# Designing a nanobody against RsfS

The target is the ribosomal silencing factor RsfS from Actinomycetes, possibly a single domain of it. Its site spans helices, strands and loops, mixing aromatic and aliphatic side chains with charged ones.

Target sequence: MAVSELALDLVRKAALKAYQRGALEPVALDVSERVFLTDVFLVLSADSQRGVKAAADAVDEAMVAEGIRPLRREGADAANWVLMDYDHFVVHIFLDEQREFYGLERLWGDCPSVDLQLPAERPAEAKAEPEEVNTIIGL

Starting nanobody: QVQLVESGGGLVQPRGSLRLSCAASGFTSDNYLLSWYRQAPGKEREMVSTIYIRYGGTNYSDSVKGRFTISRDNAKNTVYLHMNSLKPEDTAVYYCNALAPDSNPWGQGTQVTVSS

Computed backbone of the complex, before any changes:
């Protein structure tokens, strides 16, 4: 069956938040024709375990804002591969070397991609500028 | 305790077939990739094939595409590598490996020898 409009909306929100937080190479695959357990794999990576945890936190924050919690979460402690199962989509967050080595996308390479509608450039300073000193607010 | 045990290796003639088994035990979740690797004498260990246990996706190295098939028997918690059209260059110790969010175990290996 086709991916629902709600699942697409949620996947795009999760991907955007993770991308803003520094996640690398976001890819979404429509697996609905091959897998009955879910409809979309959202695949993210980071170049450190801290980055993997940050991406997982970003996904969680985006979904909590929608009133949604995962059915299951696996791998958060080691942060080599974090899985967050939101029923109609599953988020996979890999330490970069693990993503390339096992090639999750190659396992599902014949599935259509989902347009994540991400901006071409990551928001440069979604957070405060890393200027050296605090200013009026005491940063 | 997570364990992987390979079996099914042996001596086989060129163009012959062989089935390797990797019996998995001790996993608390089916969220893992199971891969076959091989290592010939004097060479680096190389990936042969991978299956995602929960979702069923598969991958093959170029050197074995069309000749080898990876599959799973859910009832036996066992992954198979069906090797057809075997060549002398397939001679190696074959290992199974699992990549799970919380572990990355290896089996002890099983020898496959393709004689001319």
């Amino acid at each position: 069956m086709a991916v629902s409009e709600l699942a697409l909306d949620l996947v795009r929100k999760a991907a955007l938040k993770a991308y803003q937080r520094g996640a690398l190479e976001p890819v979404a695959l429509d697996v609905s024709e091959r897998v009955f357990l879910t409809d979309v794999f959202l695949v993210l990576s980071a170049d450190s375990q801290r980055g993997v945890k940050a991406a997982a936190d970003a996904v969680d924050e985006a979904m909590v804002a929608e009133g949604i919690r995962p059915l299951r979460r696996e791998g958060a402690d080691a942060a080599n591969w974090v899985l967050m199962d939101y029923d109609h989509f599953v988020v996979h967050i890999f330490l970069d070397e693990q993503r390339e080595f096992y090639g999750l996308e190659r396992l599902w390479g014949d599935c259509p991609s989902v347009d994540l509608q991400l901006p071409a450039e990551r928001p440069a300073e979604a957070k405060a500028e890393p200027e050296e000193v605090n200013t009026i607010i005491g940063l | 305790q997570v364990q992987l045990v390979e079996s099914g290796g042996g001596l086989v003639q060129p163009r012959g077939s062989l089935r390797l088994s990797c019996a998995a035990s001790g996993f608390t979740s089916d969220n893992y990739l199971l891969s076959w690797y091989r290592q010939a004498p004097g060479k680096e260990r190389e990936m042969v094939s991978t299956i995602y246990i929960r979702y069923g996706g598969t991958n093959y190295s170029d050197s074995v595409k069309g000749r080898f098939t990876i599959s799973r028997d859910n009832a036996k918690n066992t992954v198979y590598l069906h090797m057809n059209s075997l060549k002398p260059e397939d001679t190696a110790v074959y290992y199974c490996n699992a990549l799970a969010p919380d572990s990355n175990p290896w089996g002890q290996g099983t020898q496959v020898t393709v004689s001319s």

Residues are numbered sequentially along each chain, not by an antibody scheme. All structures and effects described here come from computer prediction, not measurement. Each design is compared with the parent sequence, the best one so far.

## 1. Arg54Glu

Problem: What happens when Arg54Glu reverses a charge in the binder's CDR2?

Solution: The change is predicted to be tolerated, without gain, so the parent sequence stays. Arg54 forms a salt bridge with target Glu74 but lies against the like-charged target Arg72. Glu54 pairs with Arg72 instead, and binder Tyr55 adds contacts with target Thr38 and Arg72. Trading one salt bridge for another may explain the even result.

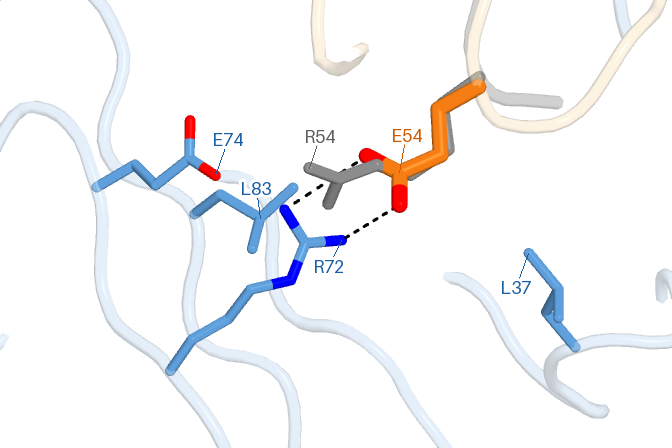
Arg54Glu, with the old side chain gray, the new one orange, and target Leu37, Arg72, Glu74 and Leu83 blue. Here and below, any dashes link polar atoms that lie close in one sampled model; the text follows the consensus of the predictions, so the two can differ.

## 2. Tyr32Leu

Problem: How does Tyr32Leu, in CDR1, affect the design?

Solution: It is predicted to be harmless but no better, and is not kept. Either side chain only grazes target Trp81, suggesting that the binder's ring here contributes little.

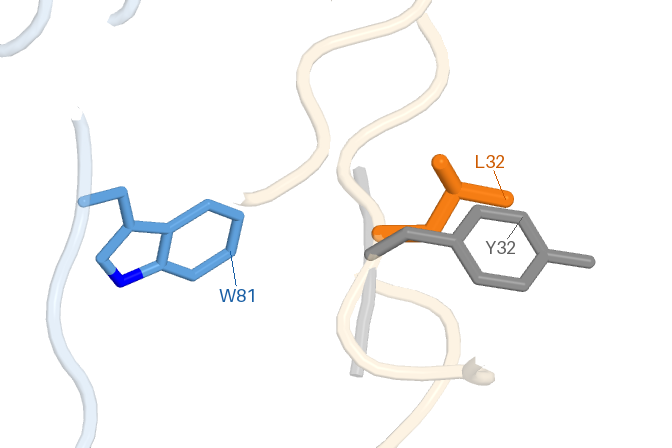
Tyr32Leu beside target Trp81.

## 3. Tyr52Gly/Asn104Leu

Problem: What follows from Tyr52Gly/Asn104Leu, in CDR2 and CDR3?

Solution: The pair is predicted to be severely damaging and is dropped. In the parent sequence, Tyr52 rests against target Trp81, His92 and Leu104, while Asn104 hardly reaches target Tyr102. The variant cannot be placed reliably. Losing a large ring is a plausible cause, but the two changes are not tested separately.

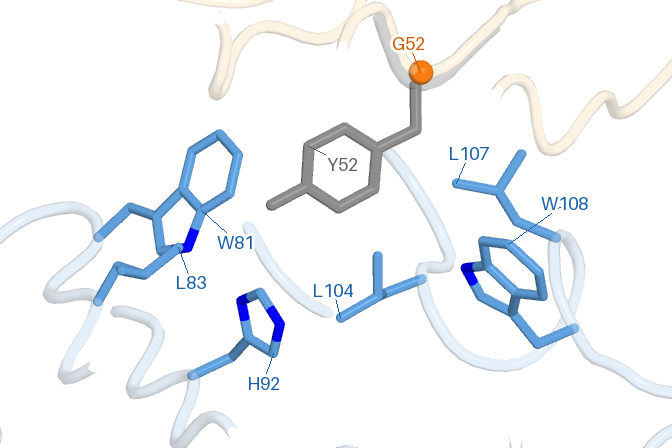
Tyr52Gly overlaid on the earlier pose, near target Trp81, His92 and Leu104.

## 4. Gly56Ile

Problem: Gly56Ile adds a branched side chain to CDR2. What is the effect?

Solution: The effect is predicted to be neutral, and the parent sequence stands. Like glycine, Ile56 only brushes target Trp108, so the added bulk probably lies outside the interface. Extra packing by binder Tyr52 and Tyr55 brings no evident benefit.

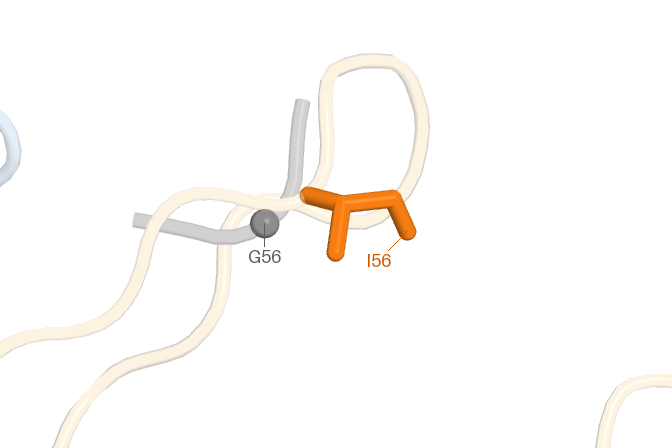
Gly56Ile, with no target residue near enough to draw.

## 5. Tyr52Gln/Ala100Arg

Problem: How does the design fare with Tyr52Gln/Ala100Arg, in CDR2 and CDR3?

Solution: Together these changes are predicted to be advantageous, and both enter the parent sequence. Gln52 gives up tyrosine's packing with target Trp81 and His92, keeps Leu104, and hydrogen-bonds to Trp108. Where Ala100 skims target Trp81, Arg100 makes a backbone hydrogen bond to target Tyr102.

Elsewhere, binder Asp30 gains a salt bridge with target Arg72, and binder Asn31 and Leu33 reach target Leu83 and Leu107, respectively. Binder Arg54 loses its bridge to target Glu74. The new polar bonds may outweigh the losses, though neither change can be credited alone.

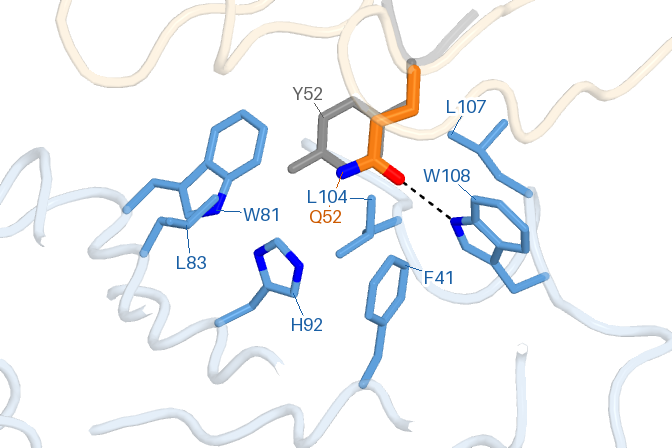
Tyr52Gln among target Trp81, His92, Leu104 and Trp108.

## 6. Asp102Leu

Problem: What does removing a CDR3 charge through Asp102Leu do?

Solution: It is predicted to be harmful, so Asp102 stays. Neither residue holds a lasting contact with the target. Binder Leu33 loses its packing against target Leu107, but the contacts offer no clear explanation.

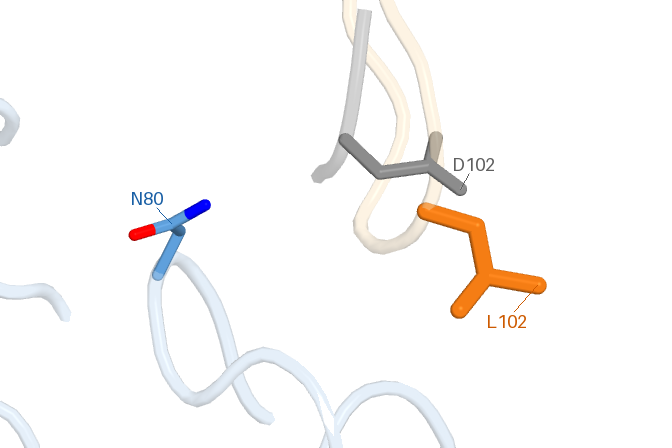
Asp102Leu near target Asn80.

## 7. Gly57Ala

Problem: Gly57Ala adds a methyl group in CDR2. How does the design respond?

Solution: This change is predicted to be very damaging and is discarded. Gly57 lightly touches target Arg34, Leu107 and Trp108, whereas Ala57 presses against the latter two. Binder Gln52 gains packing with target Trp108 and loses it with Leu104. A side chain here may displace the loop or disfavor a backbone shape that glycine allows.

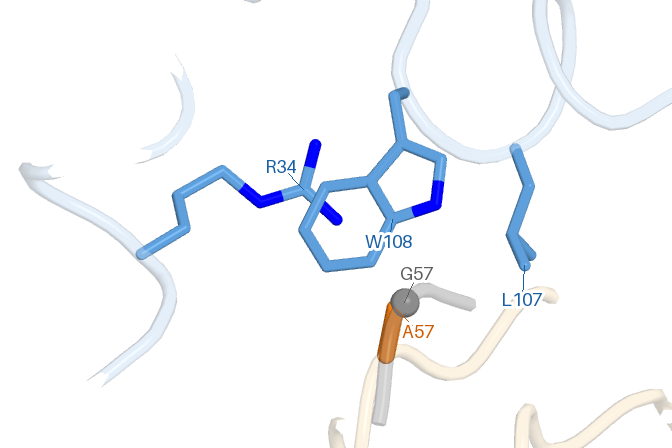
Gly57Ala with target Arg34, Leu107 and Trp108.

## 8. Tyr55Arg

Problem: What results from Tyr55Arg in CDR2?

Solution: Arginine is predicted to be highly harmful, and tyrosine is retained. Tyr55 nestles among target Val35, Leu37, Thr38, Phe41 and Trp108. The variant has no dependable pose, but this largely nonpolar pocket probably suits an aromatic ring much better than a charged group.

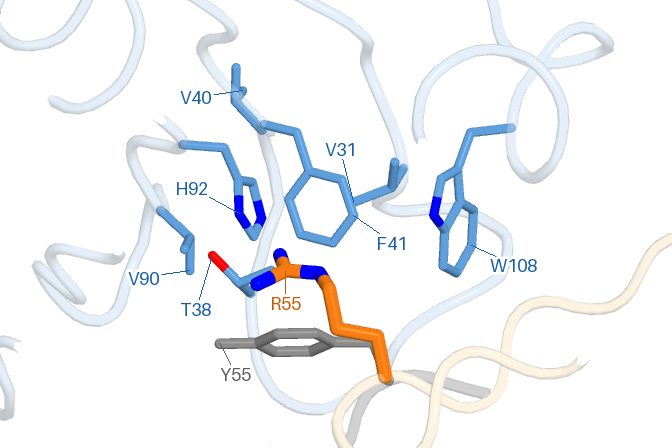
Tyr55Arg overlaid on the earlier pose, near target Thr38, Phe41, Val90 and Trp108.

## 9. Tyr55Ile/Thr58Asp

Problem: What is the outcome of Tyr55Ile/Thr58Asp, both in CDR2?

Solution: The combination is predicted to be strongly damaging and is not adopted. Ile55 keeps target Phe41 and Trp108 but trades the other pocket contacts for Val31 and Arg34, with a backbone hydrogen bond to the latter. Binder position 58 remains peripheral.

The binder shifts, breaking the links from its Ser29, Asp30 and Asn31 to target Glu74, Arg72 and Trp81. Hydrophobicity alone may not replace tyrosine's shape, although Asp58 could share the blame.

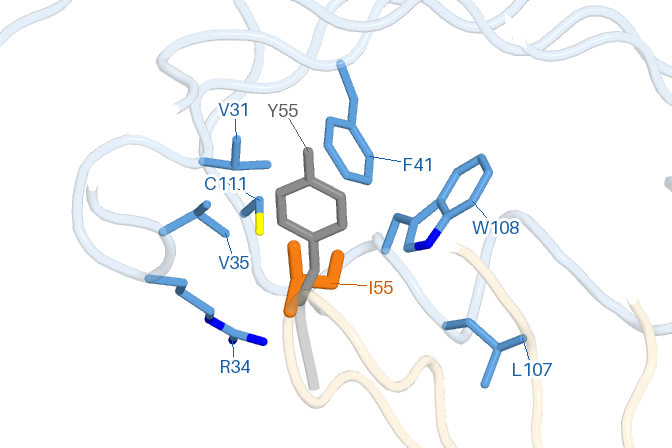
Tyr55Ile, with the old binder overlaid on the new pose, near target Val31, Arg34, Phe41 and Trp108.

## 10. Leu99Phe

Problem: Leu99Phe puts an aromatic ring in CDR3. What follows?

Solution: The ring is predicted to be tolerated, with no advantage, so leucine remains. Leu99 lies against target Phe101 and Tyr102. Phe99 keeps Tyr102 and exchanges Phe101 for target Trp81, Phe94 and Gln98. Touching more residues does not necessarily improve a design.

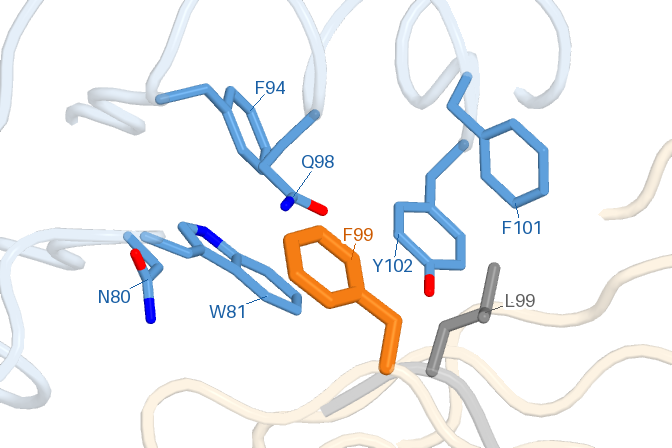
Leu99Phe among target Trp81, Phe94, Gln98, Phe101 and Tyr102.

## 11. Ser29Val

Problem: How does Ser29Val, in CDR1, turn out?

Solution: It is predicted to be severely harmful and is rejected. Ser29 hydrogen-bonds to target Glu74, and with valine no trustworthy pose emerges. Valine has no hydroxyl to offer the carboxylate, so the lost bond or the added bulk may be responsible.

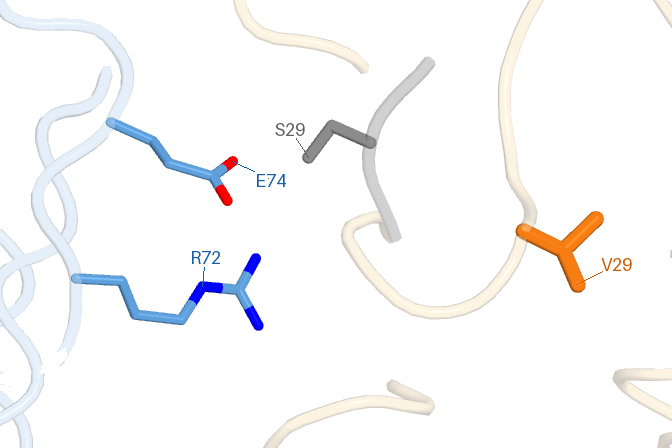
Ser29Val overlaid on the earlier pose, beside target Arg72 and Glu74.

## 12. Gly57Met

Problem: What does a long, flexible side chain do in CDR2, as in Gly57Met?

Solution: Methionine is predicted to be very damaging, and glycine stays. Met57 packs against target Arg34, Val35, Leu107 and Trp108, well beyond glycine's light touch. However, binder Gln52 exchanges target Leu104 for Phe41, and binder Tyr55 loses target Trp108. As with alanine, the new packing seems to come at its neighbors' expense.

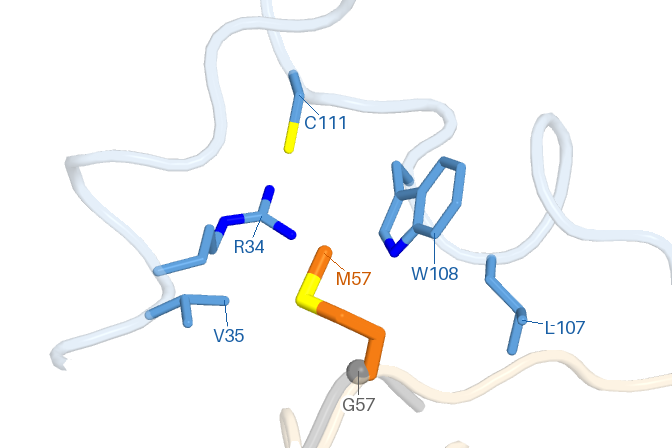
Gly57Met with target Arg34, Val35, Leu107 and Trp108.

## 13. Arg54Leu

Problem: Arg54Leu makes a CDR2 position nonpolar. What is the result?

Solution: The change is predicted to be helpful and joins the parent sequence. Arg54, by now without its salt bridge, touches target Leu37 and sits near the positive target Arg72. Leu54 only skims target Leu37, Arg72 and Leu83, and binder Tyr55 loses target Thr38.

Relief of repulsion is therefore a likelier cause than packing. Glutamate also removes that repulsion in design 1, but there arginine still has a salt bridge to lose.

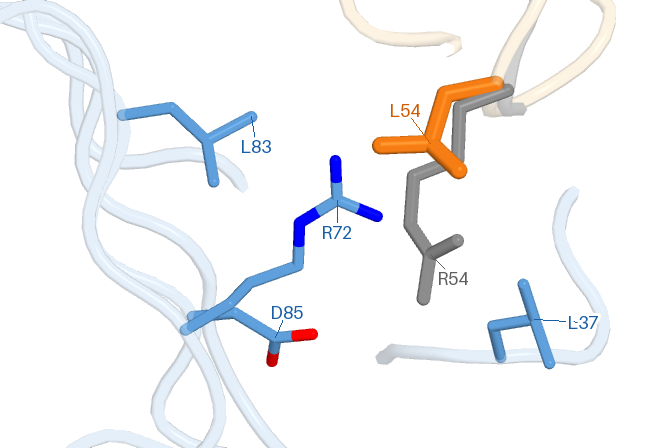
Arg54Leu near target Leu37, Arg72, Leu83 and Asp85.

## 14. Gln52Ile/Tyr55His

Problem: What comes of Gln52Ile/Tyr55His in CDR2?

Solution: This pair is predicted to be highly damaging and is set aside. In the parent sequence, Gln52 contacts target Leu104 and hydrogen-bonds to Trp108, while Tyr55 meets target Val35, Leu37, Phe41, Val90 and Trp108. The variant's placement is uncertain. Isoleucine's side chain cannot hydrogen-bond, and histidine is smaller and more polar than tyrosine, so either change could be responsible.

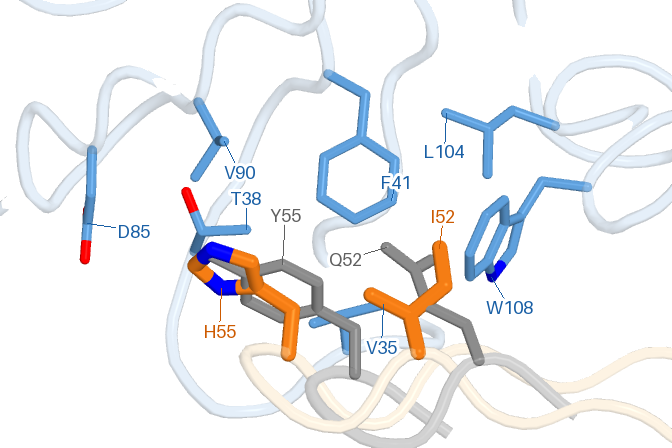
Gln52Ile/Tyr55His among target Val35, Phe41, Val90, Leu104 and Trp108.

## 15. Gly57Arg

Problem: Gly57Arg brings a positive charge to CDR2. How does it fare?

Solution: It is predicted to be strongly harmful, leaving the parent sequence unchanged. Unlike glycine, Arg57 forms a salt bridge with target Asp110, packs against target Leu107 and Trp108, and hydrogen-bonds to the Leu107 backbone. It also approaches the like-charged target Arg34.

Binder Thr50, Gln52 and Tyr55 lose target Leu107, Leu104 and Val90, respectively. Alanine, methionine and arginine all separate Gln52 from Leu104, which points to crowding or backbone strain more than charge.

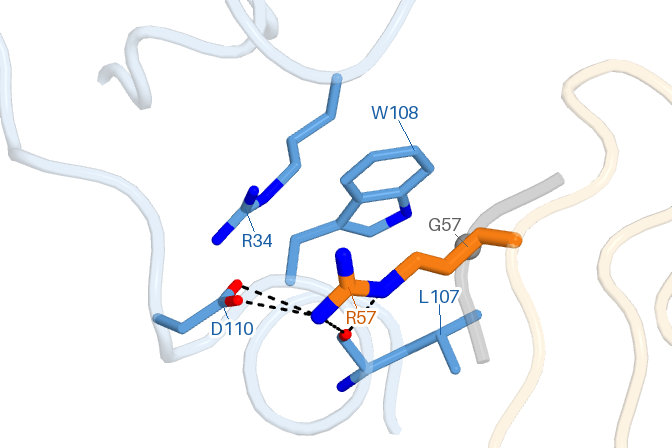
Gly57Arg with target Arg34, Leu107, Trp108 and Asp110.

## 16. Leu99Arg

Problem: Leu99Arg brings a positive charge to CDR3. What is the effect?

Solution: Arginine is predicted to be advantageous here and is carried forward. It preserves leucine's packing against target Phe101 and Tyr102 and adds hydrogen bonds to their backbones, while binder Asn104 gains contact with Phe101. These bonds, which neither a leucine nor a phenylalanine side chain can make, plausibly outweigh the nearby positive charge of target Arg106.

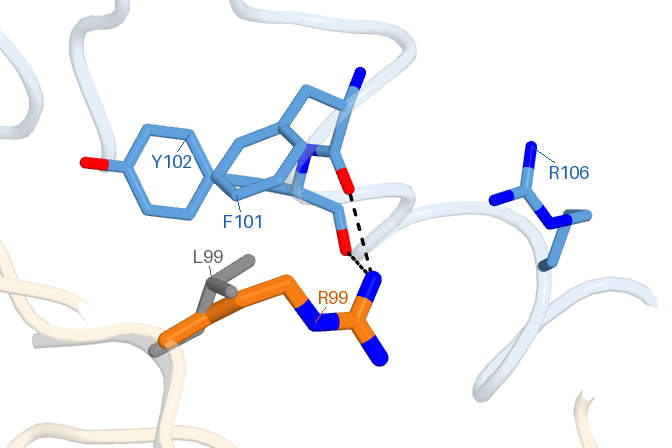
Leu99Arg beside target Phe101, Tyr102 and Arg106.

## What this target wants from a binder

The best design carries Tyr52Gln/Arg54Leu/Leu99Arg/Ala100Arg. It is predicted to be far better than the start, with a confidently modelled interface.

Final sequence: QVQLVESGGGLVQPRGSLRLSCAASGFTSDNYLLSWYRQAPGKEREMVSTIQILYGGTNYSDSVKGRFTISRDNAKNTVYLHMNSLKPEDTAVYYCNARRPDSNPWGQGTQVTVSS

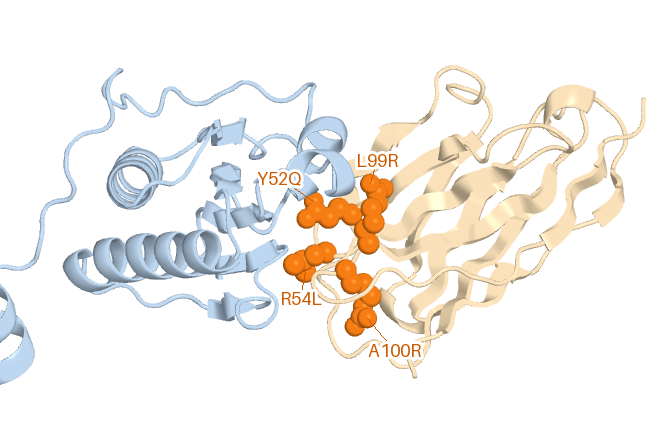
The whole final complex, with the target pale blue, the binder pale orange, and side chains that differ from the start as orange spheres.

In CDR2, the predictions favor tyrosine at 55 for the pocket formed by target Val35, Leu37, Phe41, Val90 and Trp108. They also favor glycine at 57 and uncharged leucine at 54, near target Arg72. Binder Gln52 and Arg100, supported only as a pair, supply hydrogen bonds to target Trp108 and Tyr102.

In CDR1, the favored arrangement has a small hydroxyl at 29 for target Glu74, with Asp30 facing target Arg72 and Asn31 and Leu33 against target Trp81, though these last three binder positions go untested. In CDR3, position 99 does best with a long side chain that both packs against target Phe101 and Tyr102 and donates hydrogen bonds to their backbones.

The predictions argue against adding a side chain at binder position 57, replacing Tyr55, or making Ser29 or Asp102 nonpolar. Extra contacts alone are a poor guide, especially when they unsettle those that CDR2 already makes.